Engineer: How does an antibody grip a surface of small side chains, exposed backbone and scattered hydrophobic groups, with an aspartate among them? That is the problem posed by this site on the type I secretion C-terminal target domain (VC_A0849 subclass) from Ruegeria marina.

The target is: MYAGPGADVIVFSQGTDTALFFSTAFDQIDLSGVAEITDFADLSANHLADVGGNAVITDGLGNSLTISGVLSAALTADDFIF

The starting Fv is: VH: EVQLQQSGTVLARPGASVKMSCEASGYTFKILQIHWVKQRPGQGLEWIGAILLNINLISYIQKFKGKAKLTAVTSTTSVYMELSSLTNEDSAVYYCTLIRSPDYTYYWGQGTLVTVSA VL: EIVLTQSPVTLSVTPGDSVSLSCRASRDVSDFLHWFQQTSHESPRLLIKYASERASGIPSRFSGSGSGTDFTLSINSVETEDFGMYFCQQVFGEVYTFGGGTKLEIK

Co-folded model of the target and the binder:
Amino acid sequence: MYAGPGADVIVFSQGTDTALFFSTAFDQIDLSGVAEITDFADLSANHLADVGGNAVITDGLGNSLTISGVLSAALTADDFIF
Amino acid sequence: EVQLQQSGTVLARPGASVKMSCEASGYTFKILQIHWVKQRPGQGLEWIGAILLNINLISYIQKFKGKAKLTAVTSTTSVYMELSSLTNEDSAVYYCTLIRSPDYTYYWGQGTLVTVSA
Amino acid sequence: EIVLTQSPVTLSVTPGDSVSLSCRASRDVSDFLHWFQQTSHESPRLLIKYASERASGIPSRFSGSGSGTDFTLSINSVETEDFGMYFCQQVFGEVYTFGGGTKLEIK
């Protein structure tokens, strides 16, 4: 998945996916379709980890999104749609 | 309370392999990232690698690529580390630790002592 | 891989002294640097996270400062239980690394 110039919304989907060139200033990750993740507190506590210099989101059902080059501490609630 | 239970002391000969375990329990969070750390007697800490159990995503520091192999069994929340081609330099205590990010809470196992001798 | 260099290797002090321990990173790690204490043959104890934030339950005599490449752990008025090993760890890179450690010992 590529985040281009301008504000992009990256939808969490099934499978093992990677978001490239994600900007915390301009882009968002859409988790509204993910029943397993209810809000940012739940995401941060239960569904987010840093692996290999990247933040990884998992729904706990085997699906994941790796945010390339972004560590979890750089993410805030504003980066997500619930 | 979160607990990491590691397997017992290993006595091994040079050239052999050893497989040690780390089992996590007492947690309520759904994502488990287990890291492994080596400490030789009287010496510092060396990070070996990590595994994210949910998706079996694994990383190693270069020194341990080909030396250490991390695997997981999701049904029991157990992680394993296998060390191959053992030498005296592999004699150490090996810790597993569950590291949560971004708040960086560390939960440590008690360590597994590996002794390699002829 | 990011190399962390700790200095001094050994620091000999009397209880009540105040000390500073240095950790230098080979590359900019922002504030993604943690400090650990190991005073027994048990697992390390987290003291400071994100360069300056005390971990839960850590006495206020421990403090951390720095960002980028140069980091300092300070201990105001060393107590007898503080003698042991201190390690920095970076969590910025693709792989984590530890510094070589500083031994704080009684003079």
């Amino acid at each position: 998945m590529y985040a281009g110039p301008g504000a992009d919304v990256i939808v969490f989907s099934q499978g093992t996916d990677t978001a490239l060139f994600f900007s915390t200033a301009f882009d968002q990750i859409d988790l509204s379709g993910v029943a397993e993740i209810t809000d940012f507190a739940d995401l941060s506590a239960n569904h987010l980890a840093d692996v290999g210099g990247n933040a990884v989101i998992t729904d706990g059902l085997g699906n994941s999104l790796t945010i390339s080059g972004v560590l979890s501490a750089a993410l805030t609630a504003d980066d997500f749609i619930f | 309370e979160v607990q990491l239970q590691q397997s017992g002391t290993v006595l091994a000969r040079p050239g052999a392999s050893v497989k040690m375990s780390c089992e996590a329990s007492g947690y309520t969070f759904k994502i488990l990232q287990i890291h492994w750390v080596k400490q030789r007697p009287g010496q510092g800490l060396e990070w070996i690698g990590a595994i994210l159990l949910n998706i079996n995503l694994i990383s190693y520091i270069q020194k341990f690529k080909g030396k250490a192999k991390l695997t997981a069994v999701t049904s029991t929340t157990s992680v394993y580390m296998e060390l191959s081609s053992l030498t005296n330099e592999d004699s150490a205590v090996y810790y597993c630790t569950l590291i949560r990010s971004p708040d960086y809470t560390y939960y440590w196992g008690q360590g597994t002592l590996v002794t390699v001798s002829a | 891989e990011i190399v962390l260099t700790q200095s001094p290797v050994t620091l000999s002090v009397t209880p009540g002294d105040s000390v500073s321990l240095s950790c230098r990173a080979s590359r900019d790690v922002s504030d993604f640097l943690h400090w650990f204490q190991q005073t027994s043959h048990e697992s390390p104890r987290l003291l400071i996270k994100y360069a300056s934030e005390r971990a839960s339950g850590i006495p206020s005599r421990f403090s951390g400062s720095g960002s980028g490449t140069d980091f300092t752990l300070s201990i105001n008025s060393v107590e007898t239980e503080d003698f042991g090993m201190y390690f920095c760890q970076q969590v910025f890179g693709e792989v984590y690394t530890f510094g070589g450690g500083t031994k704080l010992e009684i003079k």

Analyst: Every structure and binding change here is a model's computed estimate, not a measurement. Numbering is sequential along each chain. H: and L: mark the antibody's heavy and light chains, and target residues have no prefix.

Engineer: Take glycine in place of L:Phe92, which grazes Gly53 and Leu71 from CDR-L3. Would this mutant beat the starting design?

Analyst: Probably not; it is predicted to fall short. No reliable pose emerges, which such light contacts hardly explain.

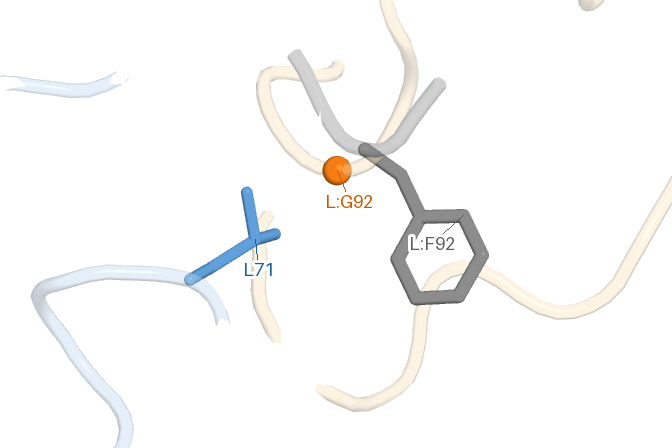
Glycine in place of L:Phe92 near Leu71, with the old side chain gray, the new residue orange and the target blue. Dashes in these pictures mark polar contacts in a single prediction; only those that persist from model to model count as bonds in the text.

Engineer: Next come tyrosine in place of H:Phe29, which brushes Ala45 and Asn46, and phenylalanine in place of L:Val91, which has no steady contact. Is binding expected to rise, fall or hold?

Analyst: It is predicted to fall, and the pose is uncertain. Either larger side chain might disturb the antibody's own packing.

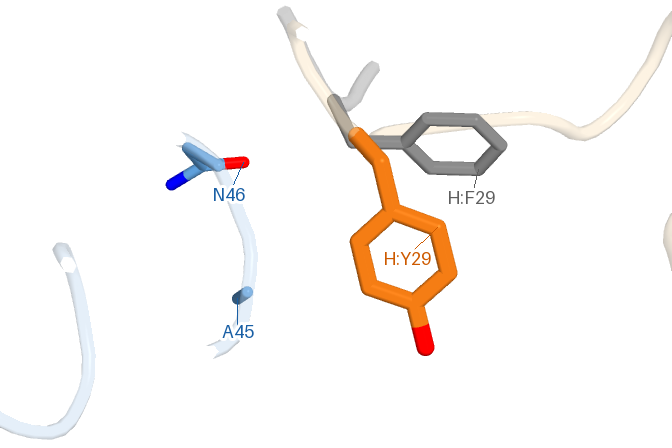
Tyrosine in place of H:Phe29, with Ala45 and Asn46.

Engineer: L:Phe32 in CDR-L1 rests on Leu71 and Ala73. Good or bad for binding: tyrosine in its place, together with glycine in place of L:Phe92?

Analyst: Good, by prediction, so this becomes the incumbent, the best design so far. L:Tyr32 keeps both contacts, L:Gly92 grazes Leu71, and H:Leu52 gains packing against Ala49. Since the glycine alone loses ground, I infer that the tyrosine helps, though perhaps only in this pairing.

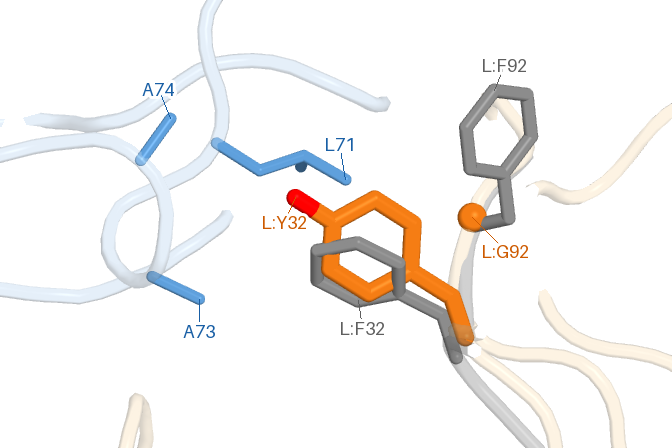
Tyrosine in place of L:Phe32 and glycine in place of L:Phe92, with Leu71, Ala73 and Ala74.

Engineer: H:Pro102 in CDR-H3 lies against Ser72 and Ala73. True or false: tyrosine in its place strengthens binding.

Analyst: False; predicted binding gets much weaker, with no dependable pose. Proline restrains the backbone, and the loop in this design may not accommodate a large ring instead.

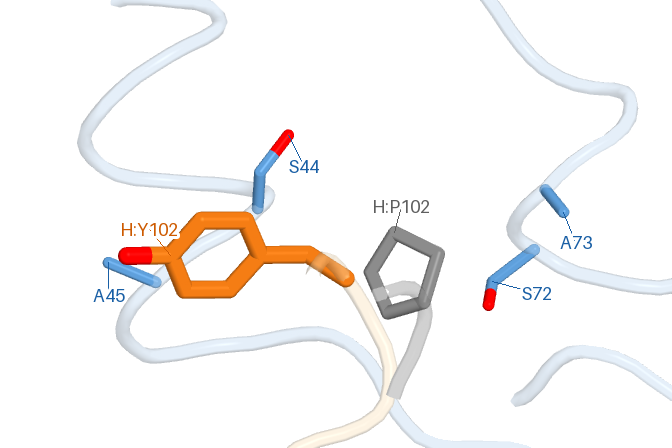
Tyrosine in place of H:Pro102, with Ser44, Ala45, Ser72 and Ala73.

Engineer: Would aspartate in place of L:Tyr50, which covers Ala73, plus serine in place of L:Gly93, which skims Gly53, beat the incumbent?

Analyst: Probably not; the prediction falls far short and settles on no clear pose. A carboxylate is a poor partner for alanine's methyl group, but the serine could also be responsible.

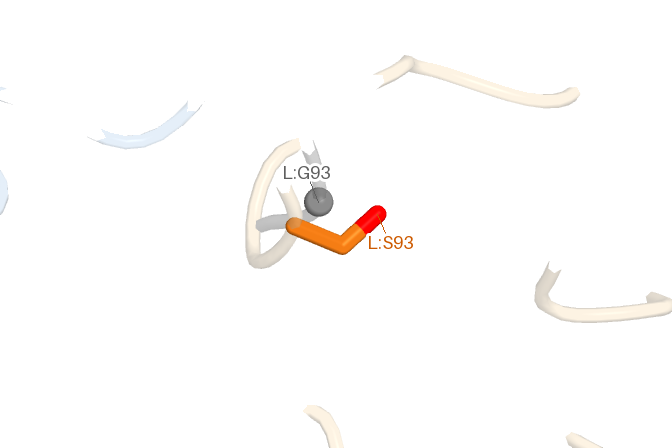
Serine in place of L:Gly93, with no target residue close enough to draw.

Engineer: L:Gly92 has only its faint touch on Leu71. With glutamate in its place, should the mutant keep, gain or lose binding?

Analyst: It is likely to lose binding. The glutamate finds no steady partner, H:Leu52 loses its packing on Ala49, and contacts around Asn46 rearrange. A charge presumably has little to gain beside a leucine.

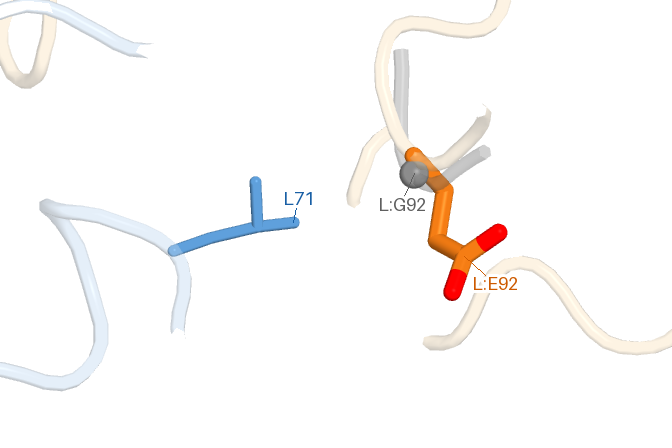
Glutamate in place of L:Gly92, with Leu71.

Engineer: H:Ile31 in CDR-H1 packs along Asn46 through Ala49 and against Thr58. Is tyrosine in its place good or bad, combined with asparagine in place of L:Tyr32, which sits on Leu71 and Ala73?

Analyst: Very bad, the model predicts, and it cannot place the antibody reliably. The tyrosine may crowd a close fit, or the asparagine may leave Leu71 poorly covered.

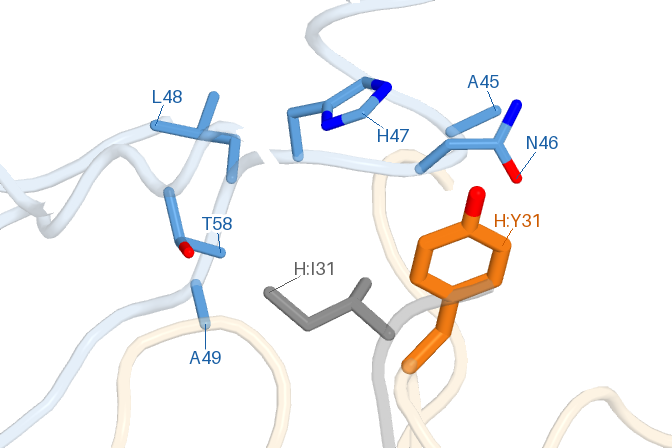
Tyrosine in place of H:Ile31, overlaid on the incumbent's pose, with Ala45 through Ala49 and Thr58.

Engineer: H:Arg100 packs against Ala45 and hydrogen-bonds to its backbone. True or false: isoleucine in its place, with tyrosine in place of L:Gly92 at the edge of Leu71, strengthens binding.

Analyst: False; computed binding is far weaker, without a trustworthy pose. Isoleucine's side chain cannot make that hydrogen bond, but the added ring may matter too.

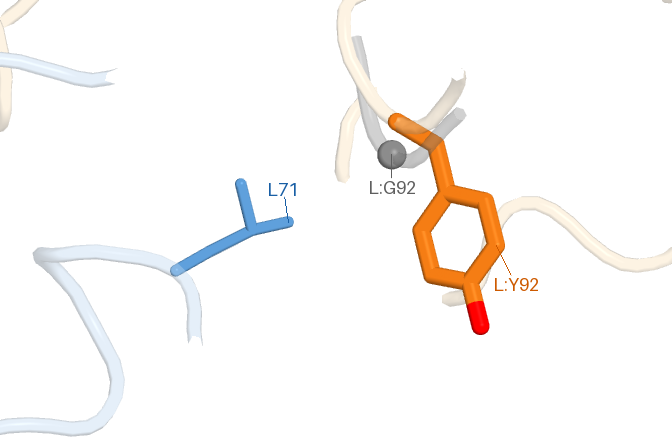
Tyrosine in place of L:Gly92, with Leu71.

Engineer: H:Leu52 in CDR-H2 contacts Ala49, Val51 and Val56, while H:Tyr104 only grazes Asp50. Would aspartate in place of the leucine and arginine in place of the tyrosine outdo the incumbent?

Analyst: Probably not; predicted binding is weaker and the pose unresolved. Arginine could in principle pair with Asp50, but burying aspartate in that hydrophobic patch is likely costly. The two effects cannot be separated.

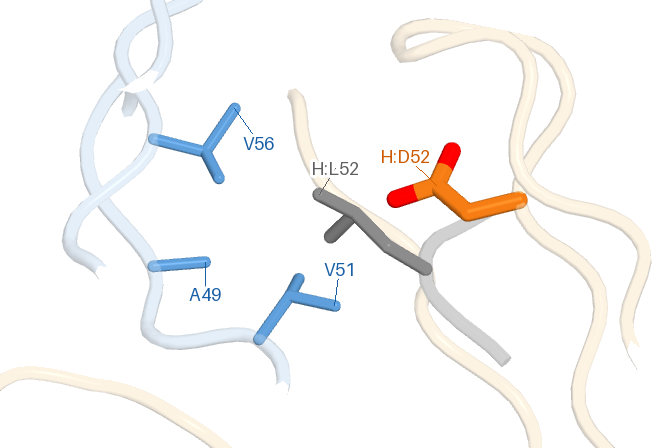
Aspartate in place of H:Leu52, with Ala49, Val51 and Val56.

Engineer: What is expected from serine in place of L:Glu94, which lies on Gly52, and tryptophan in place of L:Tyr96, which brushes Asp50?

Analyst: A large predicted loss of binding, with no firm pose. Serine may be too short to cover Gly52, or tryptophan too bulky for its space.

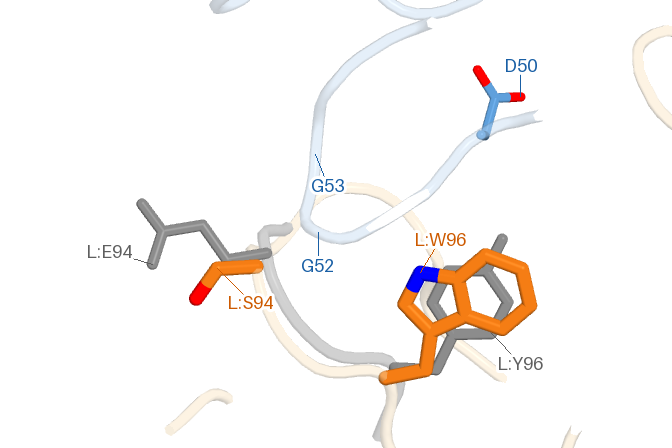
Serine in place of L:Glu94 and tryptophan in place of L:Tyr96, with Asp50, Gly52 and Gly53.

Engineer: H:Gln33 hydrogen-bonds to the backbone of Asp50, and H:Asp103 has no steady contact. Good or bad: leucine in place of the glutamine and phenylalanine in place of the aspartate?

Analyst: Good, the model says, and both are carried forward. H:Leu33 lightly touches Ala49, Asp50 and Val51, while H:Phe103 packs against Ser44 in a helix. The glutamine's hydrogen bond goes, as does one from H:Lys30 to Asn46. Added nonpolar contact plausibly outweighs those losses, though neither mutation can claim the credit alone.

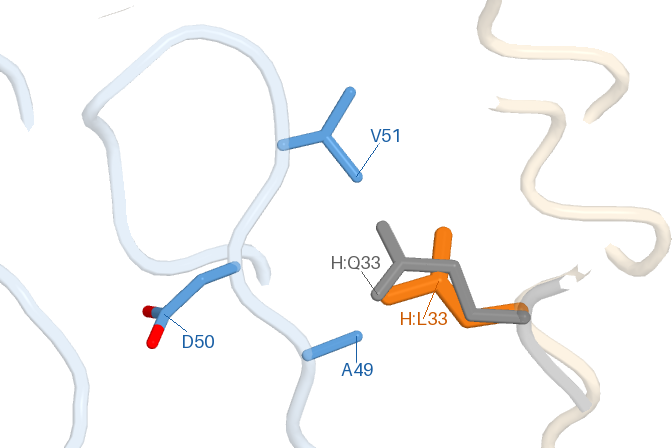
Leucine in place of H:Gln33, with Ala49, Asp50 and Val51.

Engineer: H:Pro102 still rests on Ser72 and Ala73. True or false: tyrosine in its place strengthens this incumbent's binding.

Analyst: True, predicted binding improves, and this mutant takes over. The ring reaches Phe40, Ser44 and Leu48 while keeping Ser72. H:Lys30 regains its hydrogen bond to Asn46, H:Arg100 loses its bond to Ala45, and Thr58 trades H:Ile31 for H:Ile55. The same mutation fares very poorly without H:Leu33 and H:Phe103, so one or both probably let the loop present the ring to this hydrophobic patch.

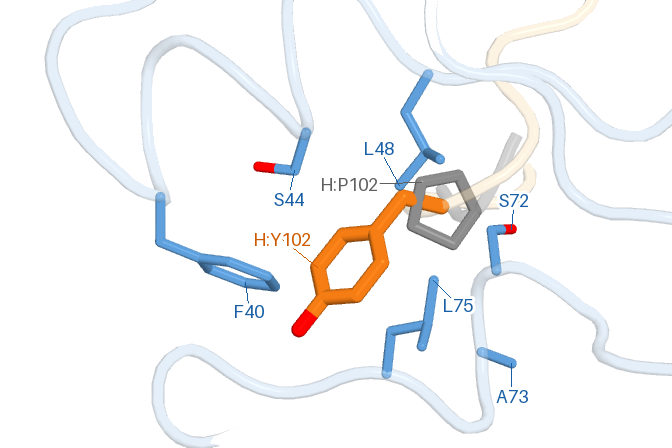
Tyrosine in place of H:Pro102, with Phe40, Ser44, Leu48, Ser72, Ala73 and Leu75.

Engineer: L:Val91 now just reaches Leu71. Would threonine in its place beat the incumbent?

Analyst: Probably not; they are predicted to be even, so valine stays. Threonine has a similar branched shape and keeps the same faint contact.

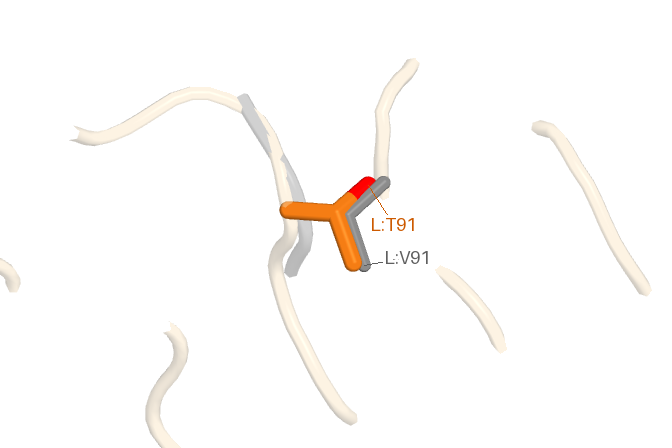
Threonine in place of L:Val91, with no target residue near enough to show.

Engineer: Consider phenylalanine in place of H:Ile31, which lines Asn46 through Ala49, and valine in place of H:Leu57, which meets Val51. Is binding expected to hold, rise or fall?

Analyst: It is likely to fall. Both new residues keep the same partners, but H:Ile55 loses Thr58 and contacts around Asn46 shift. The ring may fit less well, or the shorter valine may cover less; the contacts do not settle it.

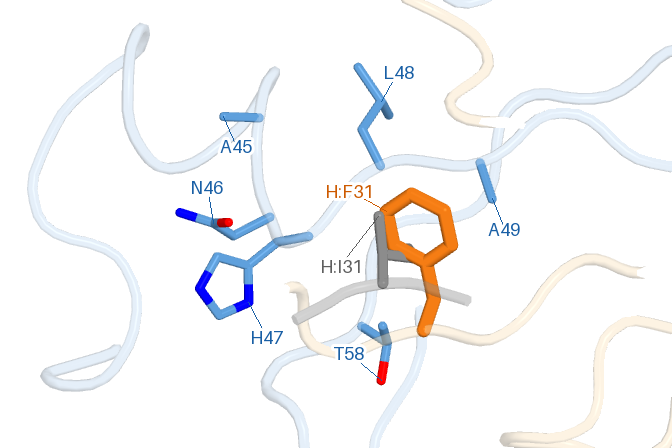
Phenylalanine in place of H:Ile31, with Ala45 through Ala49 and Thr58.

Engineer: Good or bad: lysine in place of H:Thr28, which skims Asn46, and isoleucine in place of H:Phe103, which now covers Ser44 and Ala45?

Analyst: Bad for predicted binding. Neither new residue holds a steady contact, H:Lys30 loses its hydrogen bond to Asn46, and packing on Thr58 rearranges. Isoleucine may lack the ring's reach toward the helix, although the lysine could contribute.

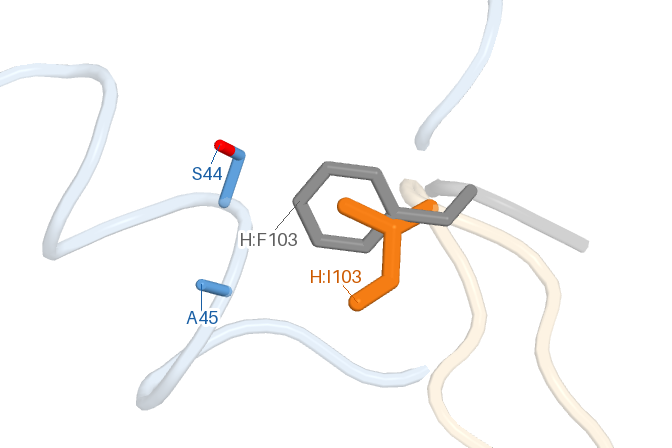
Isoleucine in place of H:Phe103, with Ser44 and Ala45.

Engineer: L:Arg54 in CDR-L2 makes no steady contact. True or false: leucine in its place strengthens binding.

Analyst: False; computed binding is essentially unchanged, and arginine stays. Leucine makes no steady contact either, which probably explains the indifference.

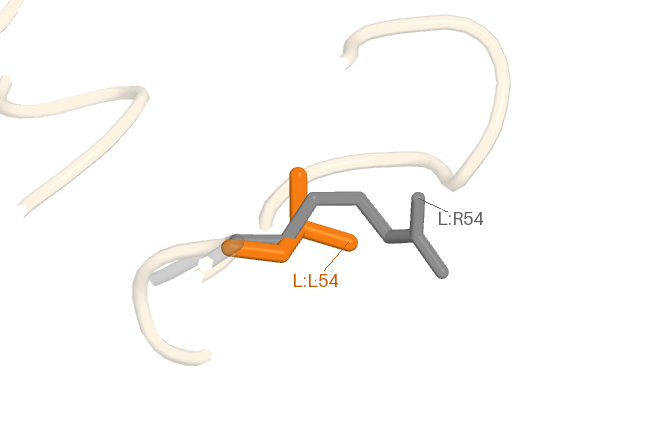
Leucine in place of L:Arg54, with no target residue in drawing range.

Engineer: Which design is best overall?

Analyst: The one carrying H:Leu33, H:Tyr102, H:Phe103, L:Tyr32 and L:Gly92. It is predicted to bind far better than the start, with a confidently modelled interface.

Its sequence is: VH: EVQLQQSGTVLARPGASVKMSCEASGYTFKILLIHWVKQRPGQGLEWIGAILLNINLISYIQKFKGKAKLTAVTSTTSVYMELSSLTNEDSAVYYCTLIRSYFYTYYWGQGTLVTVSA VL: EIVLTQSPVTLSVTPGDSVSLSCRASRDVSDYLHWFQQTSHESPRLLIKYASERASGIPSRFSGSGSGTDFTLSINSVETEDFGMYFCQQVGGEVYTFGGGTKLEIK

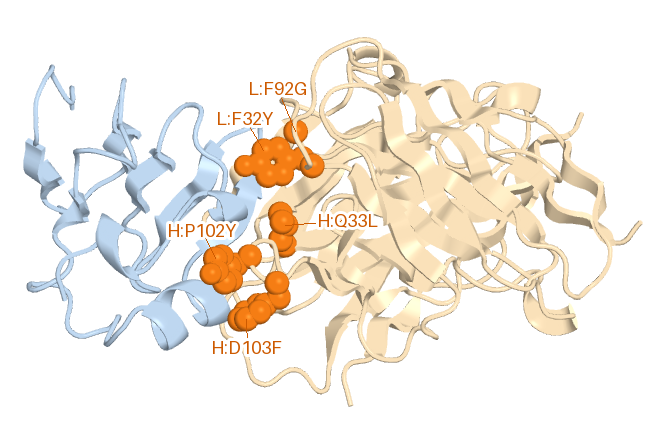
The final complex, with the target pale blue, the antibody pale orange and side chains that differ from the start as orange spheres.

Engineer: What does this target want from a binder?

Analyst: The predictions favor broad nonpolar coverage with a few hydrogen bonds to its backbone. With H:Leu33 present, aromatic H:Tyr102 and H:Phe103 cover Phe40, Ser44, Ala45, Leu48 and Ser72. Aliphatic H:Ile31 follows Asn46 through Ala49, while H:Leu52, H:Ile55 and H:Leu57 cover the strand face from Ala49 and Val51 to Val56, Thr58 and Ser64. H:Lys30 and H:Ser101 supply hydrogen bonds to Asn46 and Asp50. In the light chain, L:Tyr32 and L:Tyr50 lay rings on Leu71 and Ala73, and L:Glu94 rests on Gly52.

The predictions discourage carboxylates facing the hydrophobic patches, rings in place of H:Ile31, and smaller residues in place of the contacting aromatics, although most of that evidence comes from paired mutations. They also favor judging a mutation in context, since L:Gly92 and H:Tyr102 each appear in both a losing and a winning mutant, depending on the residues around them.